# A minibinder for a Latilactobacillus N-acetyltransferase

Target N-acetyltransferase: MQPKLVVDQHIHLQPVTEADAPALFQLVDQNRVNLDTWLPWVGDIESVADELGFLKYAQQQMANQELWMATIWDDHQLVGTIDVHNIDDLNRAGEVGYWLDEAFRGRGVMHRALAAIEQYAASELELDQLSIIAAHENVASQQVALKAGYRAVETVSGVTSVSHQPQDATRYQKQLGGM

Starting binder: MLTVEEAKELAKEKLGLSDEIVDVFVDSVLLEGVDFEDPEQVLNAFYEWRAYGGRPNLKKKKK

Here is the predicted structure of the unmutated complex.
């Protein structure tokens, strides 16, 4: 079991396990309308069992160092997830994904979680670079990347979904430096 | 070699996906070499697709 990552007095990240299935299903279920626009898989999570199947897969990928995925906690409330996927050991690079409960937007939660995962990626995953891919219509995700010091480096055609329609996206990239 | 329509029907059959989701999923992973007749490969591709935020694994897409 991987240890939690303490972000600050209020925020911590906890690597996912199968035990998270009920709470994560409930959080997805509470946020379907807001998440479905940007995350096309949301509509197929119809039960705790569906979420359990995914979490088993995620645990296996984490054990193989192909994924690091965590729940985000604000005090005692589960508020979202954040992950590093598409880990490329040869190029020492990875890609960050995330989503947040609508009720917890506008509090700097994602900004602080992202800063912590960047430190973890540099020190524990030994990565030099992270990317965030955001659809051109997903202004909120673009602002998360820009505020965190990522810069736009390319357009990626037709690889994202917005309301289940293919859309162009921008790859935002940040060099993590040392440590 | 399966047609796109056949791959979508198999994905719906094996995973129980809605029509809306199956189009996005299959179009995203079609060129990744998934054997849509193998339920385990289809399920793993679906989970990977989700882990990537509902996007293809670009390292597997080769032209």
């Amino acid at each position: 079991m991987q240890p939690k990552l303490v972000v600050d007095q209020h925020i911590h990240l906890q690597p996912v396990t199968e035990a998270d299935a009920p709470a994560l299903f409930q959080l997805v279920d509470q946020n379907r309308v807001n998440l479905d626009t940007w995350l096309p898989w949301v509509g197929d999570i119809e039960s705790v069992a569906d979420e359990l199947g995914f979490l088993k897969y995620a645990q296996q990928q984490m054990a193989n160092q192909e994924l690091w995925m965590a729940t985000i906690w604000d005090d005692h409330q589960l508020v979202g997830t954040i992950d590093v996927h598409n880990i490329d050991d040869l190029n020492r690079a990875g890609e960050v994904g995330y989503w947040l409960d609508e009720a917890f937007r506008g509090r700097g939660v994602m900004h602080r979680a992202l800063a912590a995962i960047e430190q973890y990626a540099a020190s524990e995953l030994e990565l030099d670079q992270l990317s965030i891919i955001a659809a051109h219509e997903n202004v909120a995700s673009q602002q998360v990347a820009l505020k965190a010091g990522y810069r736009a480096v390319e357009t990626v055609s037709g690889v994202t979904s917005v309301s289940h329609q293919p859309q162009d996206a921008t790859r935002y990239q940040k060099q993590l430096g040392g440590m | 070699m399966l047609t796109v329509e056949e791959a979508k029907e198999l994905a719906k059959e094996k995973l129980g996906l809605s029509d809306e989701i199956v189009d996005v999923f299959v179009d995203s992973v079609l060129l990744e070499g998934v054997d849509f007749e193998d339920p385990e490969q289809v399920l793993n591709a679906f989970y990977e697709w989700r882990a990537y935020g509902g996007r293809p694994n670009l390292k597997k897409k080769k032209k």

All structures and binding outcomes here are predictions, untested by experiment.

## The third helix and the loop beyond it

Binder Arg55 forms a salt bridge with target Glu95 and rests against Ile133, Val159 and Thr160; binder Glu32 has no steady partner. Would Glu32Tyr and Arg55Lys leave the design binding any differently?

Yes, it is predicted to bind more strongly, and this mutant becomes the working design. Lys55 keeps arginine's partners, Tyr32 gains none, and Pro56 leaves target Val159, so the contacts do not explain the gain.

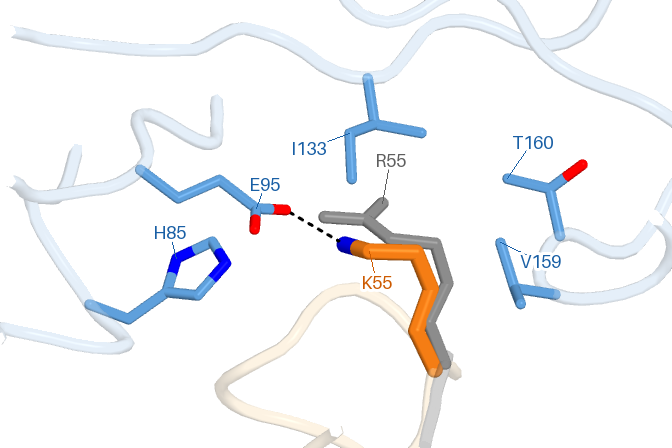
Arg55Lys near target Glu95 and Ile133, with the old side chain gray, the new one orange and target residues blue. Dashes in these pictures mark polar contacts in a single prediction; the text goes by what most predictions agree on, which may be fewer bonds.

Binder Tyr52 lies against target His85 and Asn86, Leu58 grazes the target, and Leu15 makes no lasting contact. What verdict would you give Leu15Met, Tyr52Asn and Leu58Pro?

Unfavourable; predicted binding goes down. Asn52 hydrogen-bonds to His85 and Pro58 meets Asn86, but binder Lys59 loses its hydrogen bond to Asn86. Proline may constrain the loop awkwardly.

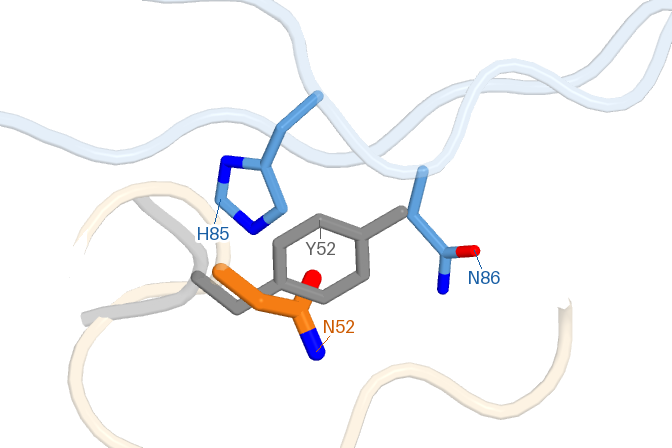
Tyr52Asn beside target His85 and Asn86.

Binder Arg50 pairs with target Glu51 and lies along Trp41, Ile45 and Phe54. Are Arg50Asp, Gly54Ala near target Pro40, and Lys55Arg at the Glu95 bridge likely to hurt?

Yes, badly, and the prediction finds no reliable placement. Arginine already worked at 55, so suspicion falls on aspartate repelling Glu51, or alanine restricting the loop.

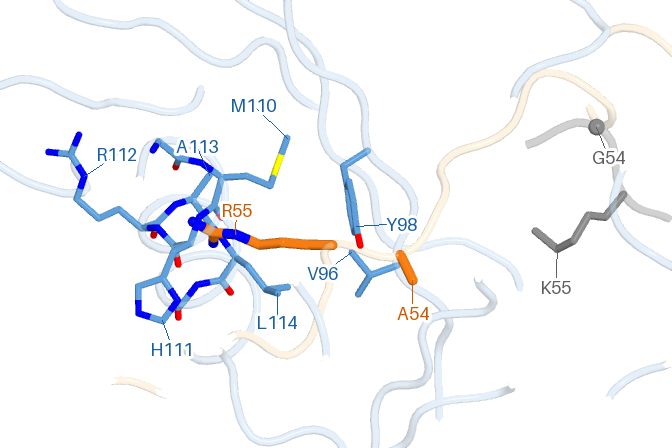
Lys55Arg and Gly54Ala laid onto the earlier pose, with target residues including Val96 and Tyr98.

Binder Glu20 hydrogen-bonds to target His164, Phe46 touches target Asp44, and Arg50 bridges to Glu51. Say we introduce Glu20Asn, Phe46Lys and Arg50Phe: gain, loss or no real change?

A large predicted loss, leaving the binder's position uncertain. Phenylalanine offers bulk but no salt bridge, a plausible cause, though the other mutations may contribute.

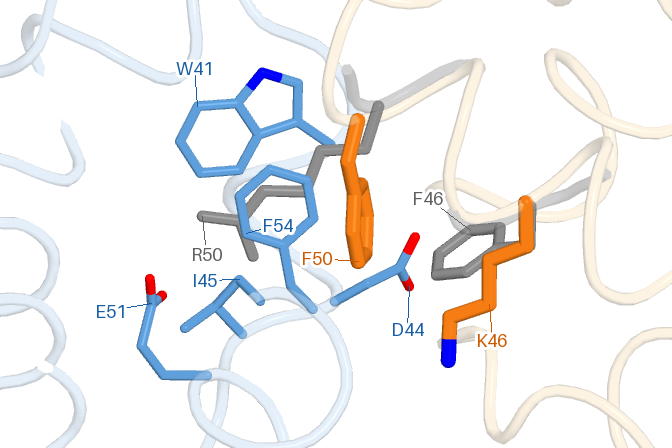
Arg50Phe and Phe46Lys near target Trp41, Asp44 and Glu51.

Binder Val24 touches target Pro40 and His164, while Tyr47 covers target Gly53, Phe54 and Tyr57, the last also brushed by binder Glu48. Do Val24Thr, Tyr47Leu and Glu48Met represent an improvement?

No, a severe predicted regression, with no dependable arrangement. Leucine lacks tyrosine's flat ring and threonine makes a nonpolar contact more polar; either could spoil the packing.

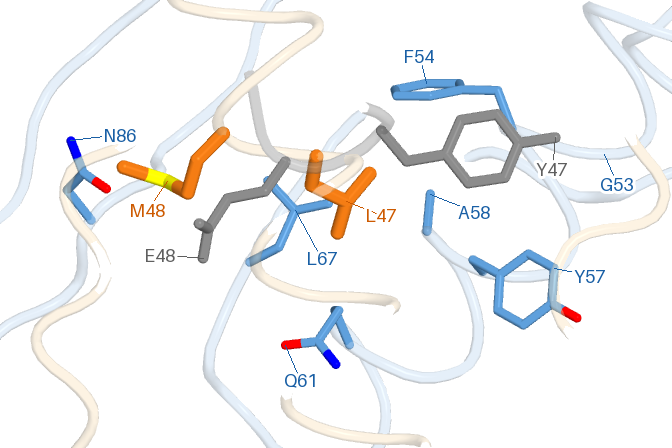
Tyr47Leu and Glu48Met near target Gly53, Phe54 and Tyr57.

Would Glu48Trp, Arg50Asp and Asn57His, replacing the Glu51 partner and two residues that skim target Tyr57 and Asn86, change binding?

Yes, it is predicted to be far weaker, without a trustworthy complex. Aspartate at 50 appears again with different companions, strengthening the case for charge repulsion.

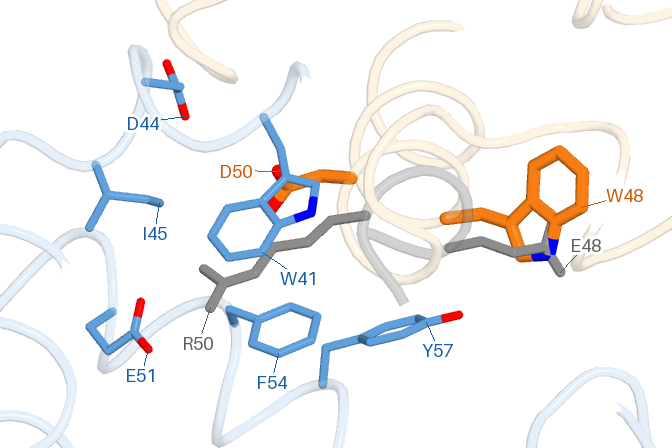
Arg50Asp and Glu48Trp laid onto the earlier pose, near target Glu51 and Tyr57.

Binder Tyr52 leans on target His85 and Asn86, and binder Asn57 just reaches the latter. How would you judge Tyr52Gly with Asn57Asp?

Unfavourably; computed binding falls. Gly52 makes a backbone hydrogen bond to His85 and Asp57 meets Asn86, but Lys55 slips off target Val159 and Thr160. Glycine removes packing surface and may loosen the helix.

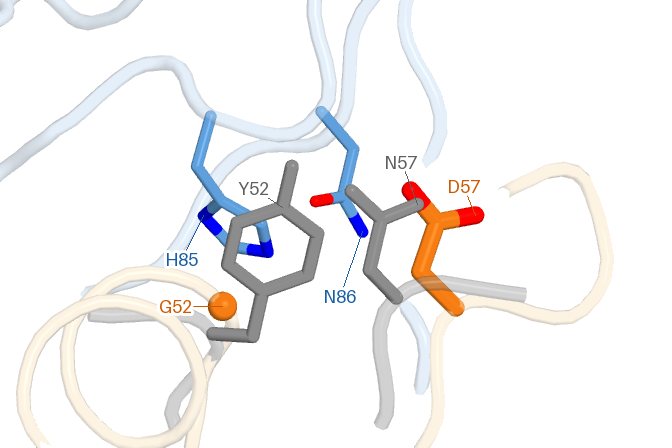
Tyr52Gly and Asn57Asp beside target His85 and Asn86.

Binder Lys55 pairs with target Glu95, whereas Leu15 and Leu58 offer little or no contact. Are Leu15Phe, Lys55Glu and Leu58Met likely to do harm?

Yes, predicted binding suffers greatly, and no convincing placement emerges. The likeliest reason is that glutamate turns attraction to Glu95 into repulsion.

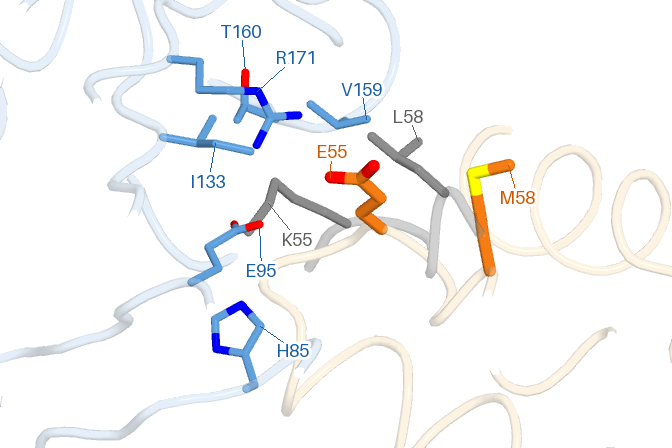
Lys55Glu and Leu58Met near target Glu95, Val159 and Arg171.

## Around target Asp44, Glu51 and Asn86

Binder Leu17 and Phe46 both press against target Asp44, and Tyr52 against His85 and Asn86. Suppose we make Leu17Thr, Phe46Tyr and Tyr52Asn: gain, loss or neither?

A predicted gain, giving a new working design. Thr17 and Tyr46 hydrogen-bond to Asp44, while binder Asn52 and Asn57 do so to Asn86. Hydroxyls probably suit a carboxylate better than hydrocarbon does. Tyr52Asn also appeared in a weaker mutant, so its own worth is unclear.

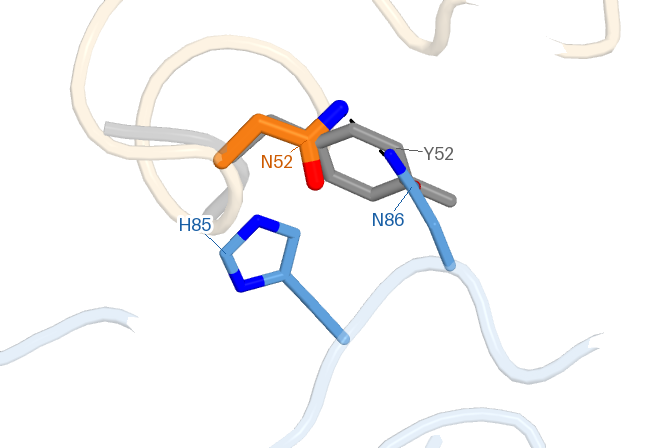
Tyr52Asn with target His85 and Asn86.

Does Arg50Leu with Lys55Arg, changing the partners of target Glu51 and Glu95, improve binding?

No, predicted binding regresses sharply, and the binder cannot be placed with confidence. Position 55 stays positive, so leucine's inability to pair with Glu51 is the stronger suspect.

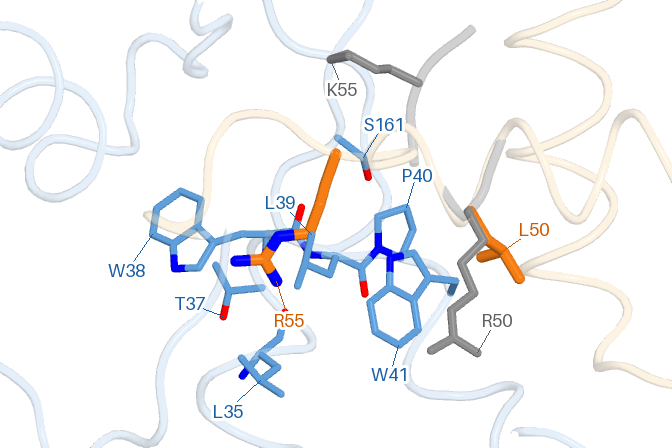
Lys55Arg and Arg50Leu laid onto the earlier pose, with target Trp38, Pro40 and Trp41.

Binder Gly53 skims target Trp38 through Trp41, while binder Asn57 and Lys59 hydrogen-bond to Asn86. Would Gly53Val, Asn57Thr and Lys59Val make a difference?

Yes, modelled binding is much weaker. Val53 reaches target Leu39, but Thr57 only brushes Asn86 and Val59 loses steady contact. The added packing apparently cannot repay the lost hydrogen bonds, and valine may strain the turn at 53.

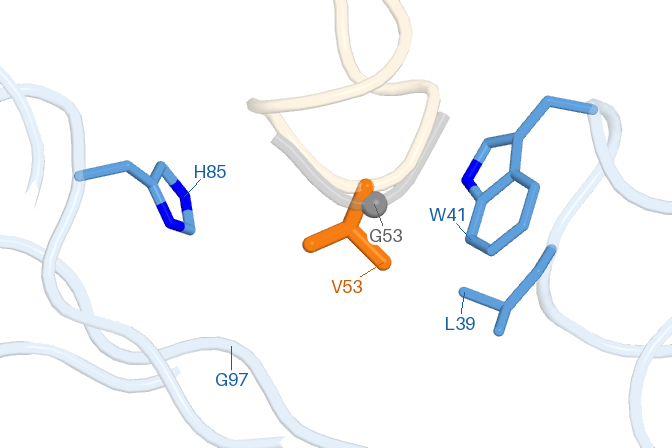
Gly53Val near target Leu39 and Trp41.

Binder Leu15, Gly16 and Pro39 have no steady target partners. What is your verdict on Leu15Met, Gly16Lys and Pro39Glu?

Favourable; predicted binding rises, and this becomes the working design. Lys16 settles against target Gly43 and Asp44, with a backbone hydrogen bond to the latter. Met15 grazes Asp44, Glu39 stays clear, and binder Thr17 and Ser18 now hydrogen-bond to target His164. A repositioned loop, carrying positive charge beside an acid, may explain the gain.

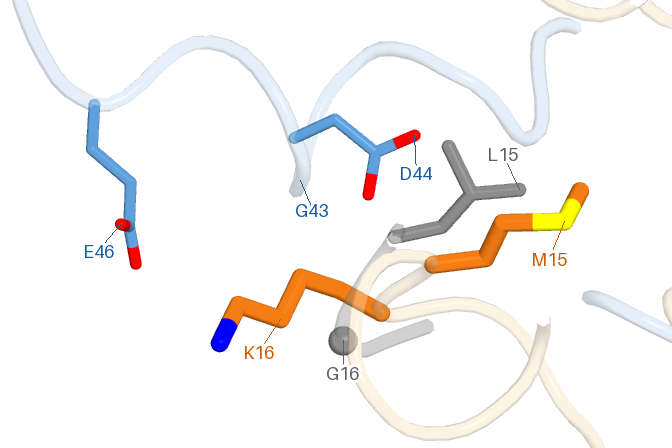
Gly16Lys and Leu15Met near target Gly43 and Asp44, with the old binder laid onto the new pose.

Binder Glu20 now touches target Pro166, while Tyr47 still covers Phe54 and Tyr57, and Arg50 holds Glu51. Should we expect Glu20Asp, Tyr47Val and Arg50Glu to hurt?

Yes, the predicted damage is severe, with no credible docking. Glutamate probably repels Glu51, and valine seems too small for the aromatic patch.

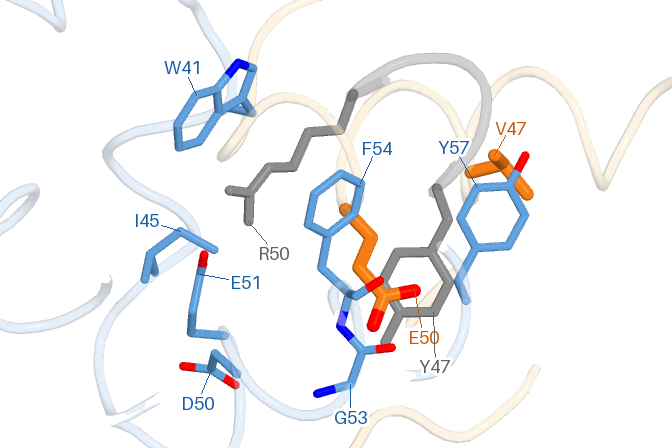
Arg50Glu and Tyr47Val laid onto the earlier pose, near target Glu51, Phe54 and Tyr57.

## Along the target loop bearing His164

Binder Ile21 nestles among target Pro40, Ser161, His164, Gln165 and Pro166; Met15 grazes Asp44, and Asn57 bonds to Asn86. Say we try Met15Asn, Ile21Leu and Asn57Leu: gain, loss or little change?

A large predicted loss. Asn15 stays marginal, Leu21 retains only His164 and Pro166, and Leu57 leaves Asn86. Both isoleucine's branching and asparagine's hydrogen bond may matter.

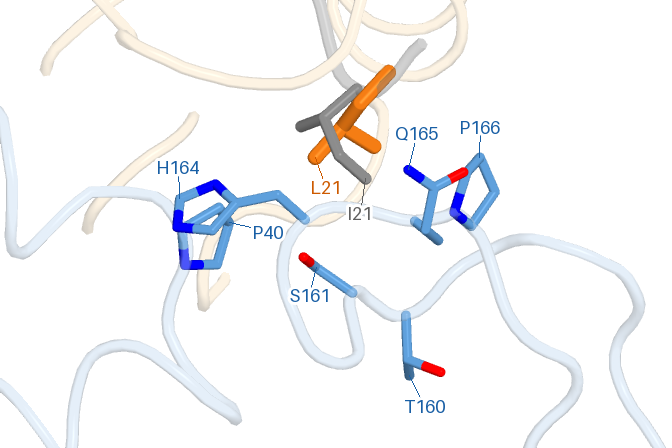
Ile21Leu among target Pro40, His164 and Pro166.

Is Ile21Asn at that same site an improvement when joined by Gly54Ile, where glycine lightly meets target Pro40, Trp41 and Val159?

No, a steep predicted decline. Both new residues only skim the target, and binder Ala51 loses its backbone hydrogen bond to target His85. Asparagine probably fills the site poorly, while bulk at 54 may displace the helix end.

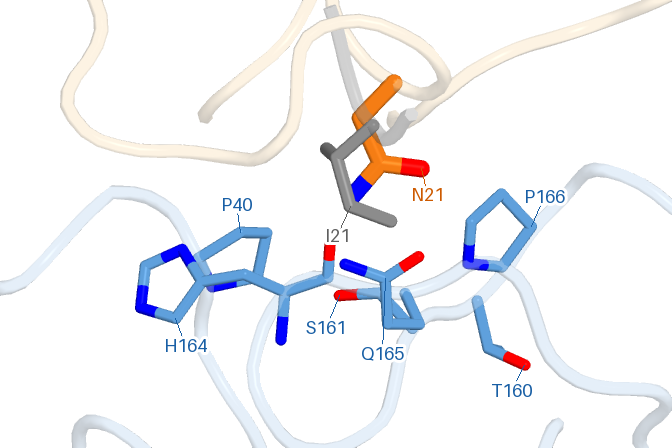
Ile21Asn among target Pro40, Ser161, His164 and Pro166.

Binder Thr17 bonds to His164, Tyr47 covers the aromatic patch, and Lys55 bridges to Glu95. Would Thr17Ile, Tyr47Asn and Lys55Met alter binding?

Yes, it is computed to be far weaker. Ile17 merely brushes Asp44, Asn47 keeps only Tyr57, and Met55 touches target Ile133 and Thr160 without a salt bridge. Binder Lys16 also disengages, so several losses probably add up.

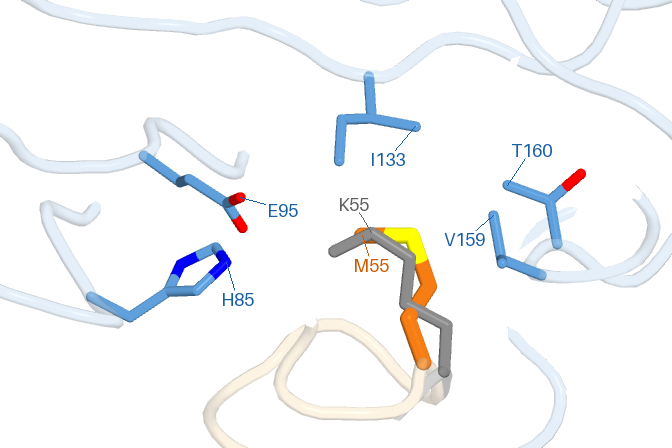
Lys55Met near target Glu95, Ile133 and Thr160.

Binder Glu20 touches Pro166, Trp49 rests on target Pro40 and Trp41, and Asn57 bonds to Asn86. What verdict do Glu20Phe, Trp49Tyr and Asn57Ser deserve?

Unfavourable; predicted binding drops. Phe20 spreads along the target loop and Ser57 preserves the hydrogen bond, but Tyr49 scarcely reaches its partners, and Ile21 loses His164 and Gln165. The smaller ring at 49, or crowding by Phe20, may outweigh the new contacts.

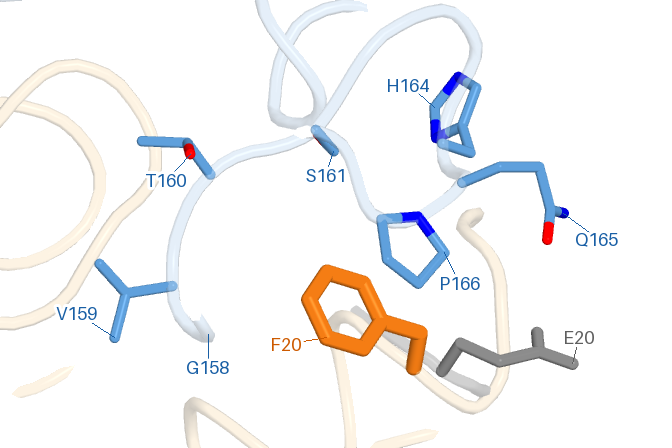
Glu20Phe near target Val159, Gln165 and Pro166.

## The whole interface

The best design, predicted to bind far better than the start, carries Leu15Met, Gly16Lys, Leu17Thr, Glu32Tyr, Pro39Glu, Phe46Tyr, Tyr52Asn and Arg55Lys.

Its sequence: MLTVEEAKELAKEKMKTSDEIVDVFVDSVLLYGVDFEDEEQVLNAYYEWRANGGKPNLKKKKK

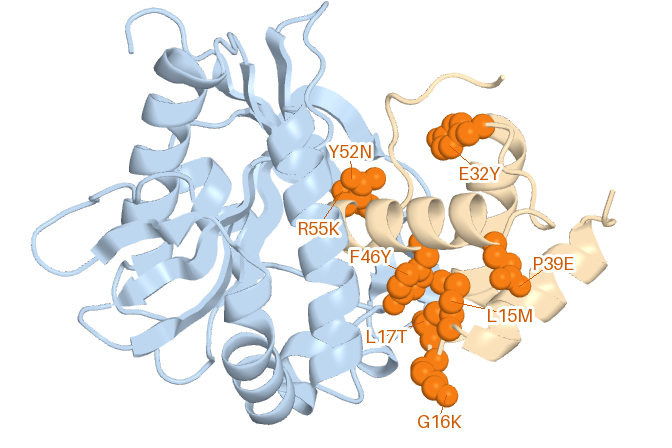
The final complex, with the target pale blue, the binder pale orange and changed side chains as orange spheres.

So what does this target want? Since no mutation is tested alone, each preference is an inference. The predictions favour positive partners for its glutamates: binder Arg50 for Glu51, and Lys55 for Glu95. They favour hydrogen bonds from binder Tyr46 and the Lys16 backbone to target Asp44, from Thr17 and Ser18 to target His164, from the Ala51 backbone to target His85, and from Asn57 to target Asn86.

For packing, they favour branched, nonpolar Ile21 between target Pro40 and the His164 loop, aromatic Tyr47 over target Phe54 and Tyr57, and broad Trp49 against target Pro40 and Trp41. They argue against removing or reversing the charge at binder positions 50 and 55, shrinking the rings at 47 and 49, reshaping Ile21, or adding bulk at Gly53 and Gly54.